Substitutions in a minibinder against tRNA pseudouridine(55) synthase

The target is tRNA pseudouridine(55) synthase from Branchiostoma.

Target sequence: MSPGAAVEPLSRLSRVFAVHKPVGWTSADVVRKIRAVLCTEMRSRGAQVKLRSIKLGHGGTLDCRAAGVLVLGLGKGTKQLHNLLNTTQKRYIAEGLLGKATDTYDTGGEITEEKHFDHITEDTFRQTMDTFRGEQMQVAPIYSALKVGGERMSDRVRRGETVEPKPPRPVVVHSLELLSFNPPHFQLAVTCGAGFYVRSLVHDLGHAVDSCAHMTSLCRVQQGLFTLQQALPLERWTLPDIEAAVHI

Starting binder, 72 residues: SNPGVKIDAAEFDRELAEANKEAADMKAYYERLYGRAKAAGDKAAMELHESIYQEYVDFHKRRVRRLQERLQ

Modelled complex:
Amino acid sequence: MSPGAAVEPLSRLSRVFAVHKPVGWTSADVVRKIRAVLCTEMRSRGAQVKLRSIKLGHGGTLDCRAAGVLVLGLGKGTKQLHNLLNTTQKRYIAEGLLGKATDTYDTGGEITEEKHFDHITEDTFRQTMDTFRGEQMQVAPIYSALKVGGERMSDRVRRGETVEPKPPRPVVVHSLELLSFNPPHFQLAVTCGAGFYVRSLVHDLGHAVDSCAHMTSLCRVQQGLFTLQQALPLERWTLPDIEAAVHI
Amino acid sequence: SNPGVKIDAAEFDRELAEANKEAADMKAYYERLYGRAKAAGDKAAMELHESIYQEYVDFHKRRVRRLQERLQ
């Protein structure tokens, strides 16, 4: 079909769709991989497309240690991402560790507190979780394990560089469930609104039970209409599968 | 925002009005949260809401101070 069929430029294909980001990949890595695959496959269909002309972005960062639903915008779909971030619910499964806090509120940082946790029973933990349901205010994590210029933000603070605290913001927790409790380990499921940080939830819950905690695992299982079952796994990051995926 | 960029009086007035509106909205939101916790007798939630709201108050003060420093 080569010389007789013109293929429209990639910029005319517009989608908002979901992929399953694997642990160990940044959200940017996912975008780069998919952009490259789309470029290659569109060229194989006769399109004259450059890698840089493919508009592809994501609608909510997942840290490299996290897995799960990553919503992407292709073409005009990139314009819808901001609105999706502000209006849709997200659901996460997270693991935490009682008794140790870190400056990043996850495993990527340095230990900042160690406290006893022997006094915490499943019942007291569940009771304390009630405080974290519904409308509330949350302080976002100040530090990230993400590197800026090849260096983590937490490393910069250790050298005495000033980092301004983030303001509390209104957030909402629609549901919060304890999935397992095997101290010091616990597992939560949380459904929440925009701007919610599960790292902060784990950190604050640790303090609320008169101990401390940090997040050890995170998977986003839902963002808006997109579920993990609908999200394309790595082996299906292809043009035909993206065209056929559940999308907006 | 651009904390190092100087601004004129009109831009200062707009940004200050936005900051003050956000602060008023946050105060009303806090009062609702605190009131519900108080009605429920939940002292832990009352203390949590108050502590977090004080962090917002401190942020607002710093925001206004920085805005004043940018005024030509």

All structures and binding outcomes here are computed predictions, and none has been measured.

Binder substitution E55V scores far below the starting design, which serves as the reference until a mutant outscores it. In the binder's second helix, E55 lies against P168 in a target loop. With valine there, the binder cannot be placed reliably on the target. Valine is shorter, branches close to the backbone and suits a helix less well, so lost reach or a less stable helix could be responsible.

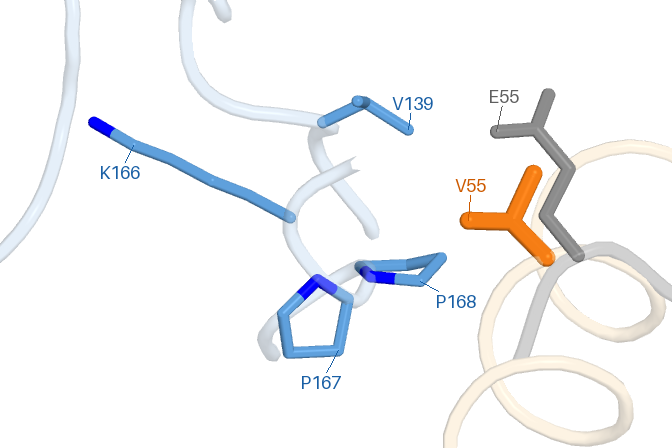
E55V laid onto the reference pose near target V139, K166, P167 and P168, with the old side chain gray, the new one orange and target residues blue. Each close-up shows one of several predicted models, with close polar atoms joined by dashes; only those that persist from model to model count as bonds in the text.

E22M, in the first helix, scores below the reference. The binder's glutamate forms a salt bridge with target R169, which neutral methionine cannot do. That loss may contribute, although the mutant's modelled position is too uncertain to confirm it.

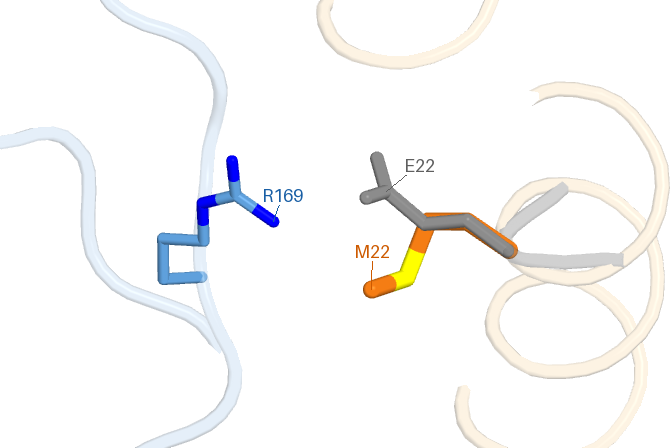
E22M superimposed on the reference pose beside target R169.

The Y29L mutant scores above the reference. Tyrosine at this first-helix position hydrogen bonds to the backbone of target Q136 and V171 and rests against Q136, M137 and P170. Leucine gives up the hydrogen bonds and sits against target E135, M137 and P170. Elsewhere, binder I52 reaches target V139 and binder Y53 meets target M137, while the salt bridges from binder E22 to target R169 and from binder R36 to target E135 disappear. A compact nonpolar side chain may let both helices settle around target M137, outweighing the lost polar contacts. Y29L is carried forward.

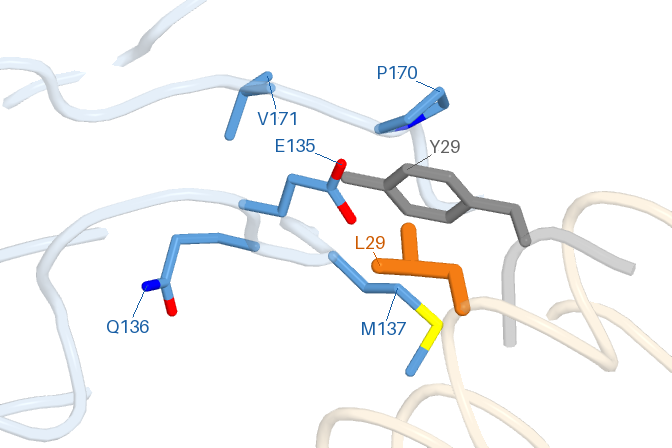
Y29L among target E135, Q136, M137, P170 and V171.

One turn along the helix, L33H scores far below the new reference. Binder L33 covers Q136 and M137 on a target strand, and the histidine mutant has no dependable bound arrangement. A flat, polar ring is probably a poor substitute for leucine next to the target's hydrophobic methionine.

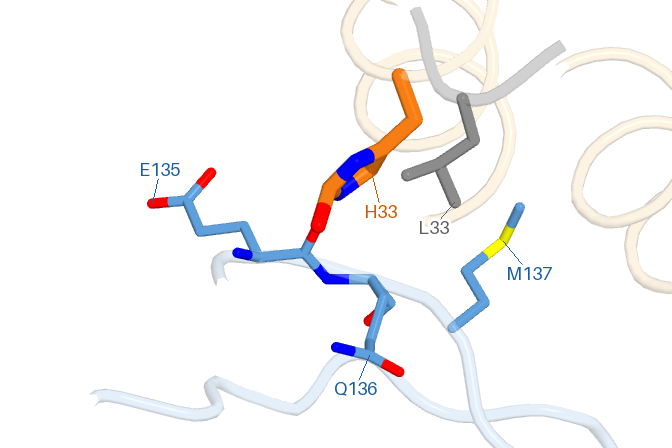
L33H facing target E135, Q136 and M137.

E47R scores above the reference. Binder E47, in the second helix, has no lasting contact with the target, whereas arginine forms a salt bridge with D210 in a target loop. Binder R36 also gains hydrogen bonds to the backbone of target R133 and E135, and binder Y30 loses contact with target M137. The likely benefit is a long, positive side chain replacing a negative one near an acidic target residue. The reference becomes Y29L+E47R.

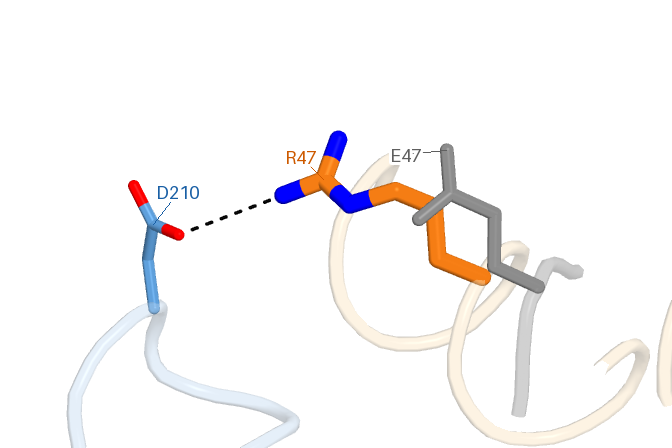
E47R next to target D210.

With R32W, the binder scores far below the reference. R32 extends from the binder's first helix to pair with target E135. Tryptophan removes the charge and adds a large, rigid ring, and the prediction no longer settles on a clear complex. Either the missing salt bridge or the bulk could account for this.

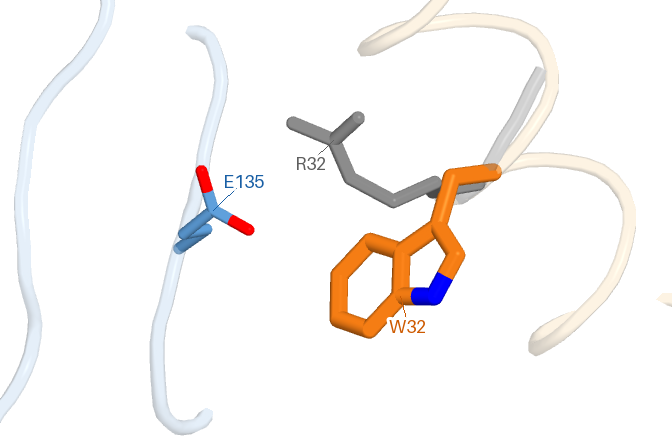
R32W overlaid on the reference pose at target E135.

F59I scores below the reference. Both side chains reach target P167 from the second helix, and binder Y30 regains its contact with target M137, so the contacts alone do not explain the drop. Aromatic rings often stack well on proline, which may give phenylalanine the advantage.

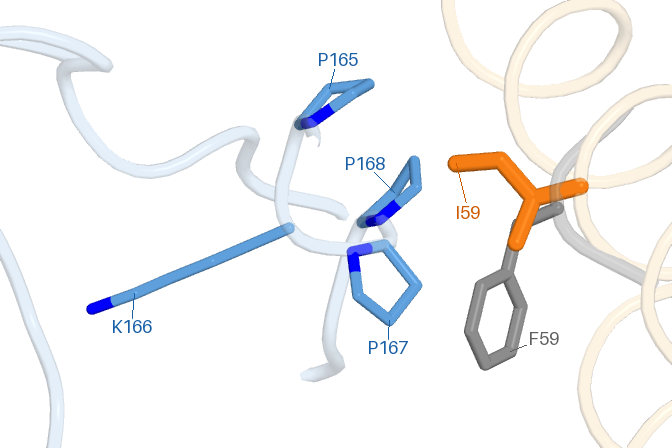
F59I alongside target P165, K166, P167 and P168.

The Y53E mutant also scores below the reference. Tyrosine and glutamate each only graze target M137 from the second helix, and binder Y56 picks up a contact with target P167. No lost contact accounts for the result. A charge may be unwelcome at the edge of this nonpolar patch, or tyrosine may support the binder's own fold.

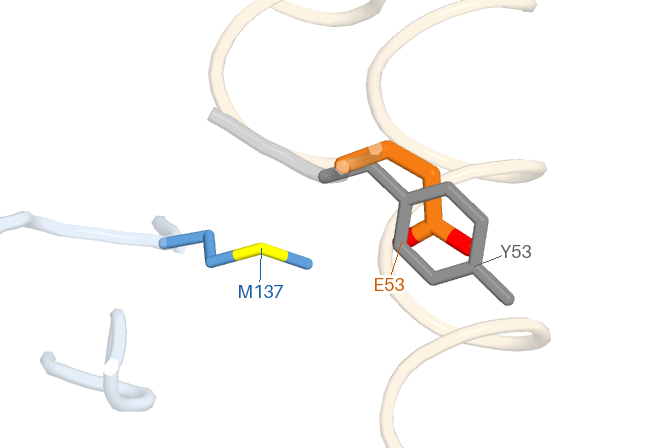
Y53E near target M137.

M26Q scores far below the reference. From the first helix, binder M26 spans target M137, P168 and P170, a hydrophobic cluster. Glutamine leaves the binder's placement unresolved. Since the two side chains are similar in length, polarity is the likely problem: an amide buried here would give up water and find few hydrogen-bond partners in return.

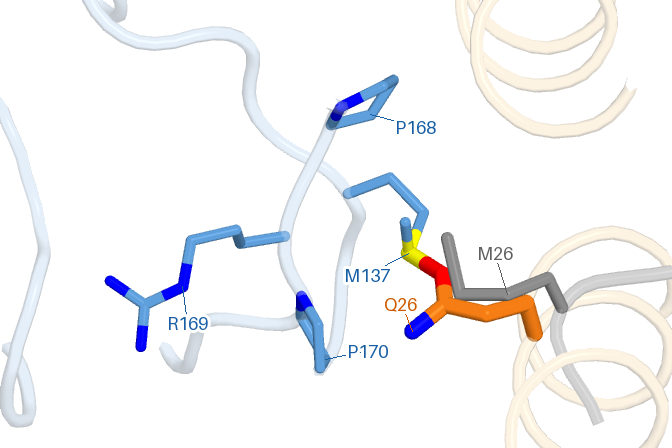
M26Q with target M137, P168, R169 and P170.

At the end of the first helix, A40H scores above the reference. Alanine hardly reaches target T131, while the larger histidine rests against it, and binder R36 now leans on the same threonine. The gain seems to come from fuller coverage of this target helix. The substitution is kept, giving Y29L+A40H+E47R as the reference.

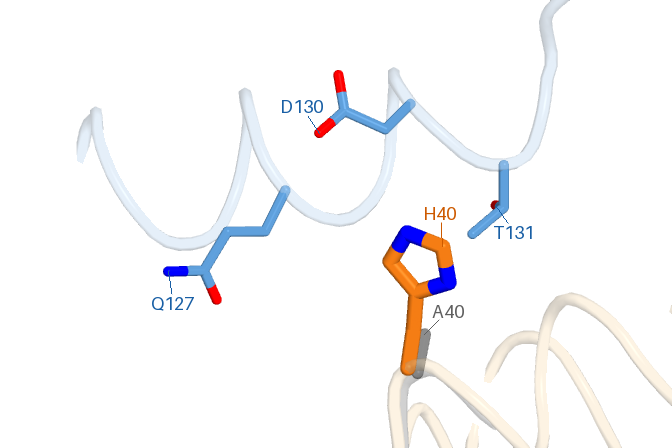
A40H beside target Q127, D130 and T131.

L29Y, which restores the starting residue, scores far below the reference. Binder L29 fits against target E135, M137 and P170, but with tyrosine no trustworthy docking emerges. The direction agrees with the earlier comparison of these residues. Tyrosine does have defined contacts in the starting design, so it may be harder to accommodate alongside binder H40 and R47.

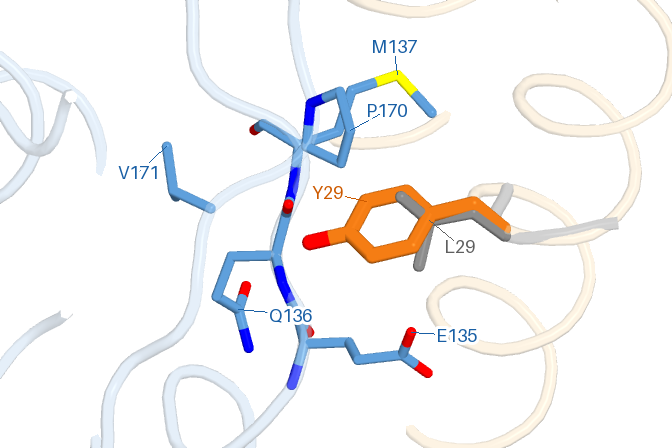
L29Y placed on the reference pose with target E135, Q136, M137, P170 and V171.

At the same position, L29F scores below the reference. Phenylalanine keeps leucine's partners and adds target Q136, and binder L33 gains a contact with target E135. Binder R36 switches to a salt bridge with target E135, losing its packing against target T131 and its hydrogen bonds to the backbone of target T131 and R133. Both aromatic residues trail leucine, which suggests that ring size or shape matters, beyond any effect of tyrosine's hydroxyl.

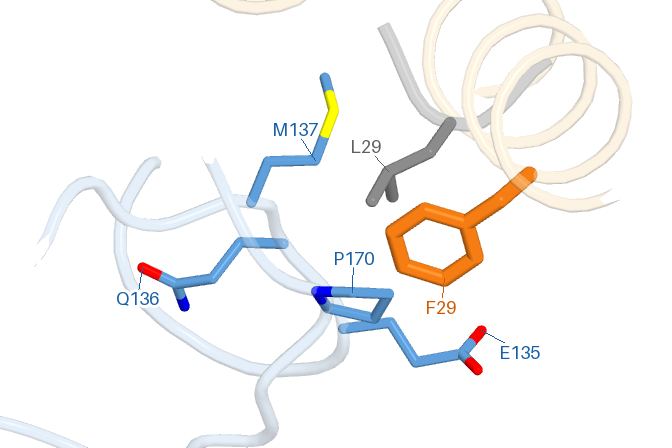
L29F against target E135, Q136, M137 and P170.

The first-helix substitution A37E scores below the reference. Alanine only brushes target T131, and glutamate makes fuller contact with it. However, binder R36 and H40 both stop packing against that threonine, and binder D42 loses a hydrogen bond to target T128. The longer side chain appears to win its contact by displacing its neighbours.

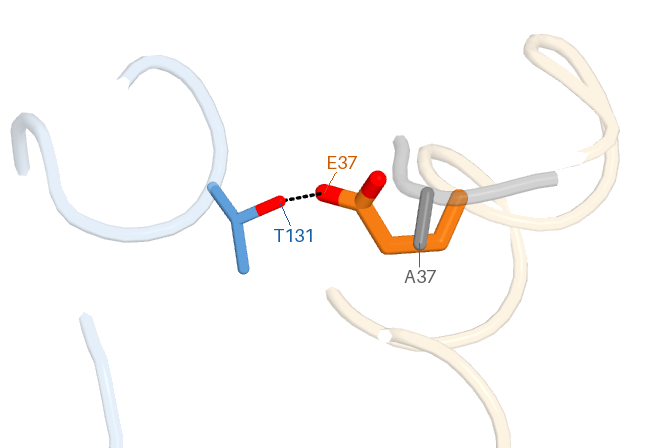
A37E at target T131.

I52A scores far below the reference. Binder I52, in the second helix, bridges target M137 and P168, while alanine reaches only the methionine. The changes spread further: binder R36 and H40 lose their packing against target T131, and binder D42 moves its hydrogen bond from target T128 to T131. Removing hydrophobic bulk probably leaves a gap that alters how the binder sits.

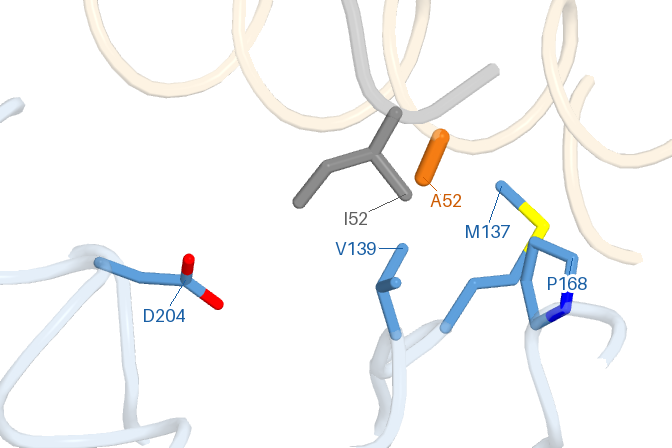
I52A surrounded by target M137, V139, P168 and D204.

With I52T, the mutant scores below the reference, a smaller drop than with alanine. Threonine retains contact with both target M137 and P168, and binder Y30 also meets that methionine. Even so, binder R36 and H40 again lose their packing against target T131, and R36 loses its hydrogen bond to that residue's backbone. Threonine's branched shape may preserve part of the fit, but the site seems to favor the larger, fully nonpolar isoleucine.

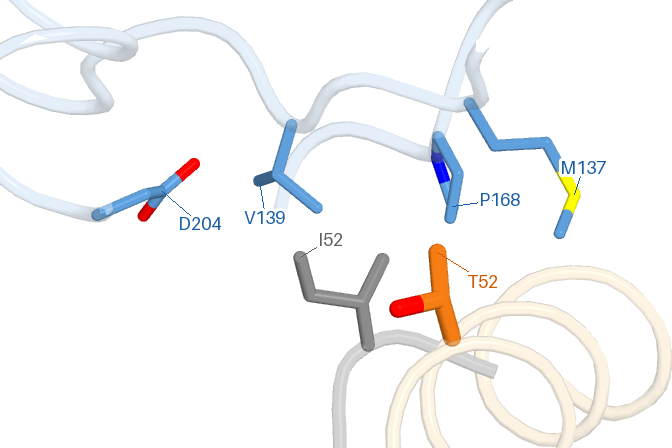
I52T with target M137, V139, P168 and D204.

D42F, in the loop between the binder's helices, scores far above the reference. Aspartate hydrogen bonds to target T128, whereas phenylalanine lies across Q127, T128 and T131 on the target helix. Binder A45 also comes into contact with target A208. Although glutamine and threonine are polar, their methylene and methyl groups offer a surface for an aromatic ring, and covering it is plausibly worth more than the hydrogen bond. D42F joins the reference.

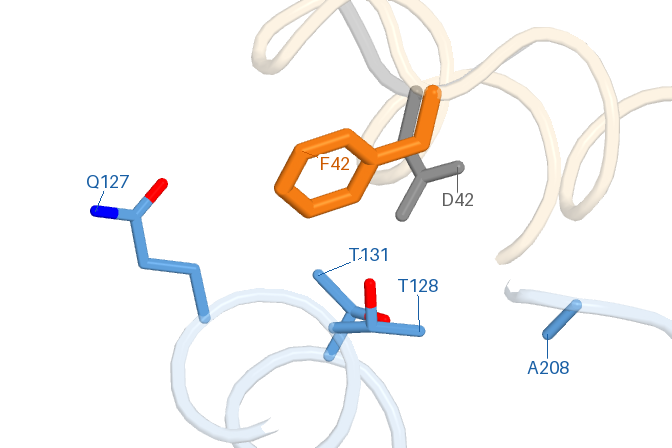
D42F near target Q127, T128, T131 and A208.

L48R scores below the reference. From the second helix, leucine touches target F132 and D204. Arginine keeps the former, loses the latter and hydrogen bonds to the backbone of target T131. Binder R36 loses both its own hydrogen bond and its packing there, and binder M26 parts from target R169. New contacts from binder Y30, L33 and A45 to target M137, E135 and T131, respectively, do not compensate. The two binder arginines may compete for the same stretch of backbone. Leucine stays.

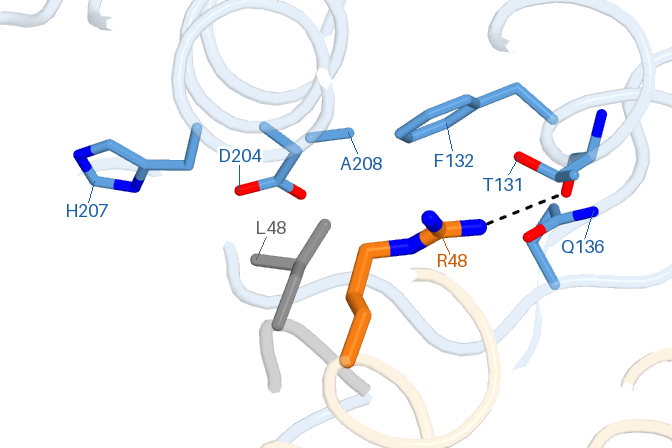
L48R among target T131, F132, Q136, D204, H207 and A208.

The best design of the series is Y29L+A40H+D42F+E47R. It scores far above the starting design, and its interface is predicted with confidence.

Final sequence: SNPGVKIDAAEFDRELAEANKEAADMKALYERLYGRAKAHGFKAAMRLHESIYQEYVDFHKRRVRRLQERLQ

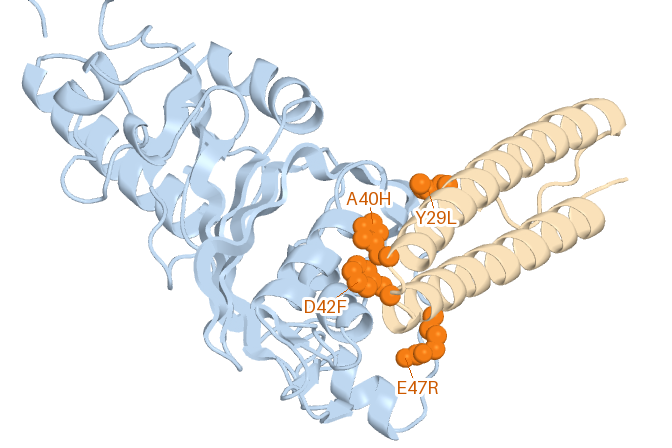
The whole final complex, with the target pale blue, the binder pale orange and the side chains that differ from the start as orange spheres.

Against this target, the predictions favor a hydrophobic centre built around target M137, P168 and P170. Binder M26, L29 and L33 supply it from the first helix and I52 from the second. These positions do best with medium-sized nonpolar side chains: leucine outscores both aromatic residues tried at 29, and isoleucine outscores both smaller ones at 52. Nearby, the predictions prefer binder Y53 at target M137, binder E55 at target P168 and binder F59 at target P167.

They also favor covering the target helix around T131. Binder F42 brings the largest predicted gain, with H40 beside it, R36 bonding to the target backbone and a small A37 apparently leaving them room. Binder L48 adds nonpolar contact with target F132. Around the rim, binder arginines complement the target's acidic residues: R32 pairs with target E135 and R47 with target D210. Binder R62 and R66 pair with target E164, though no mutant tests their contribution.

The changes to avoid, by these predictions, are polar residues at binder positions 26, 33 and 52, lost bulk at 52, aromatic rings at 29 and 32, glutamate at 37 or 53, arginine at 48, methionine at 22, and side chains that branch near the backbone at 55 or 59. An added contact is not enough in itself, since every mutant that breaks the packing of binder R36 against target T131 scores below its reference, whatever it gains elsewhere.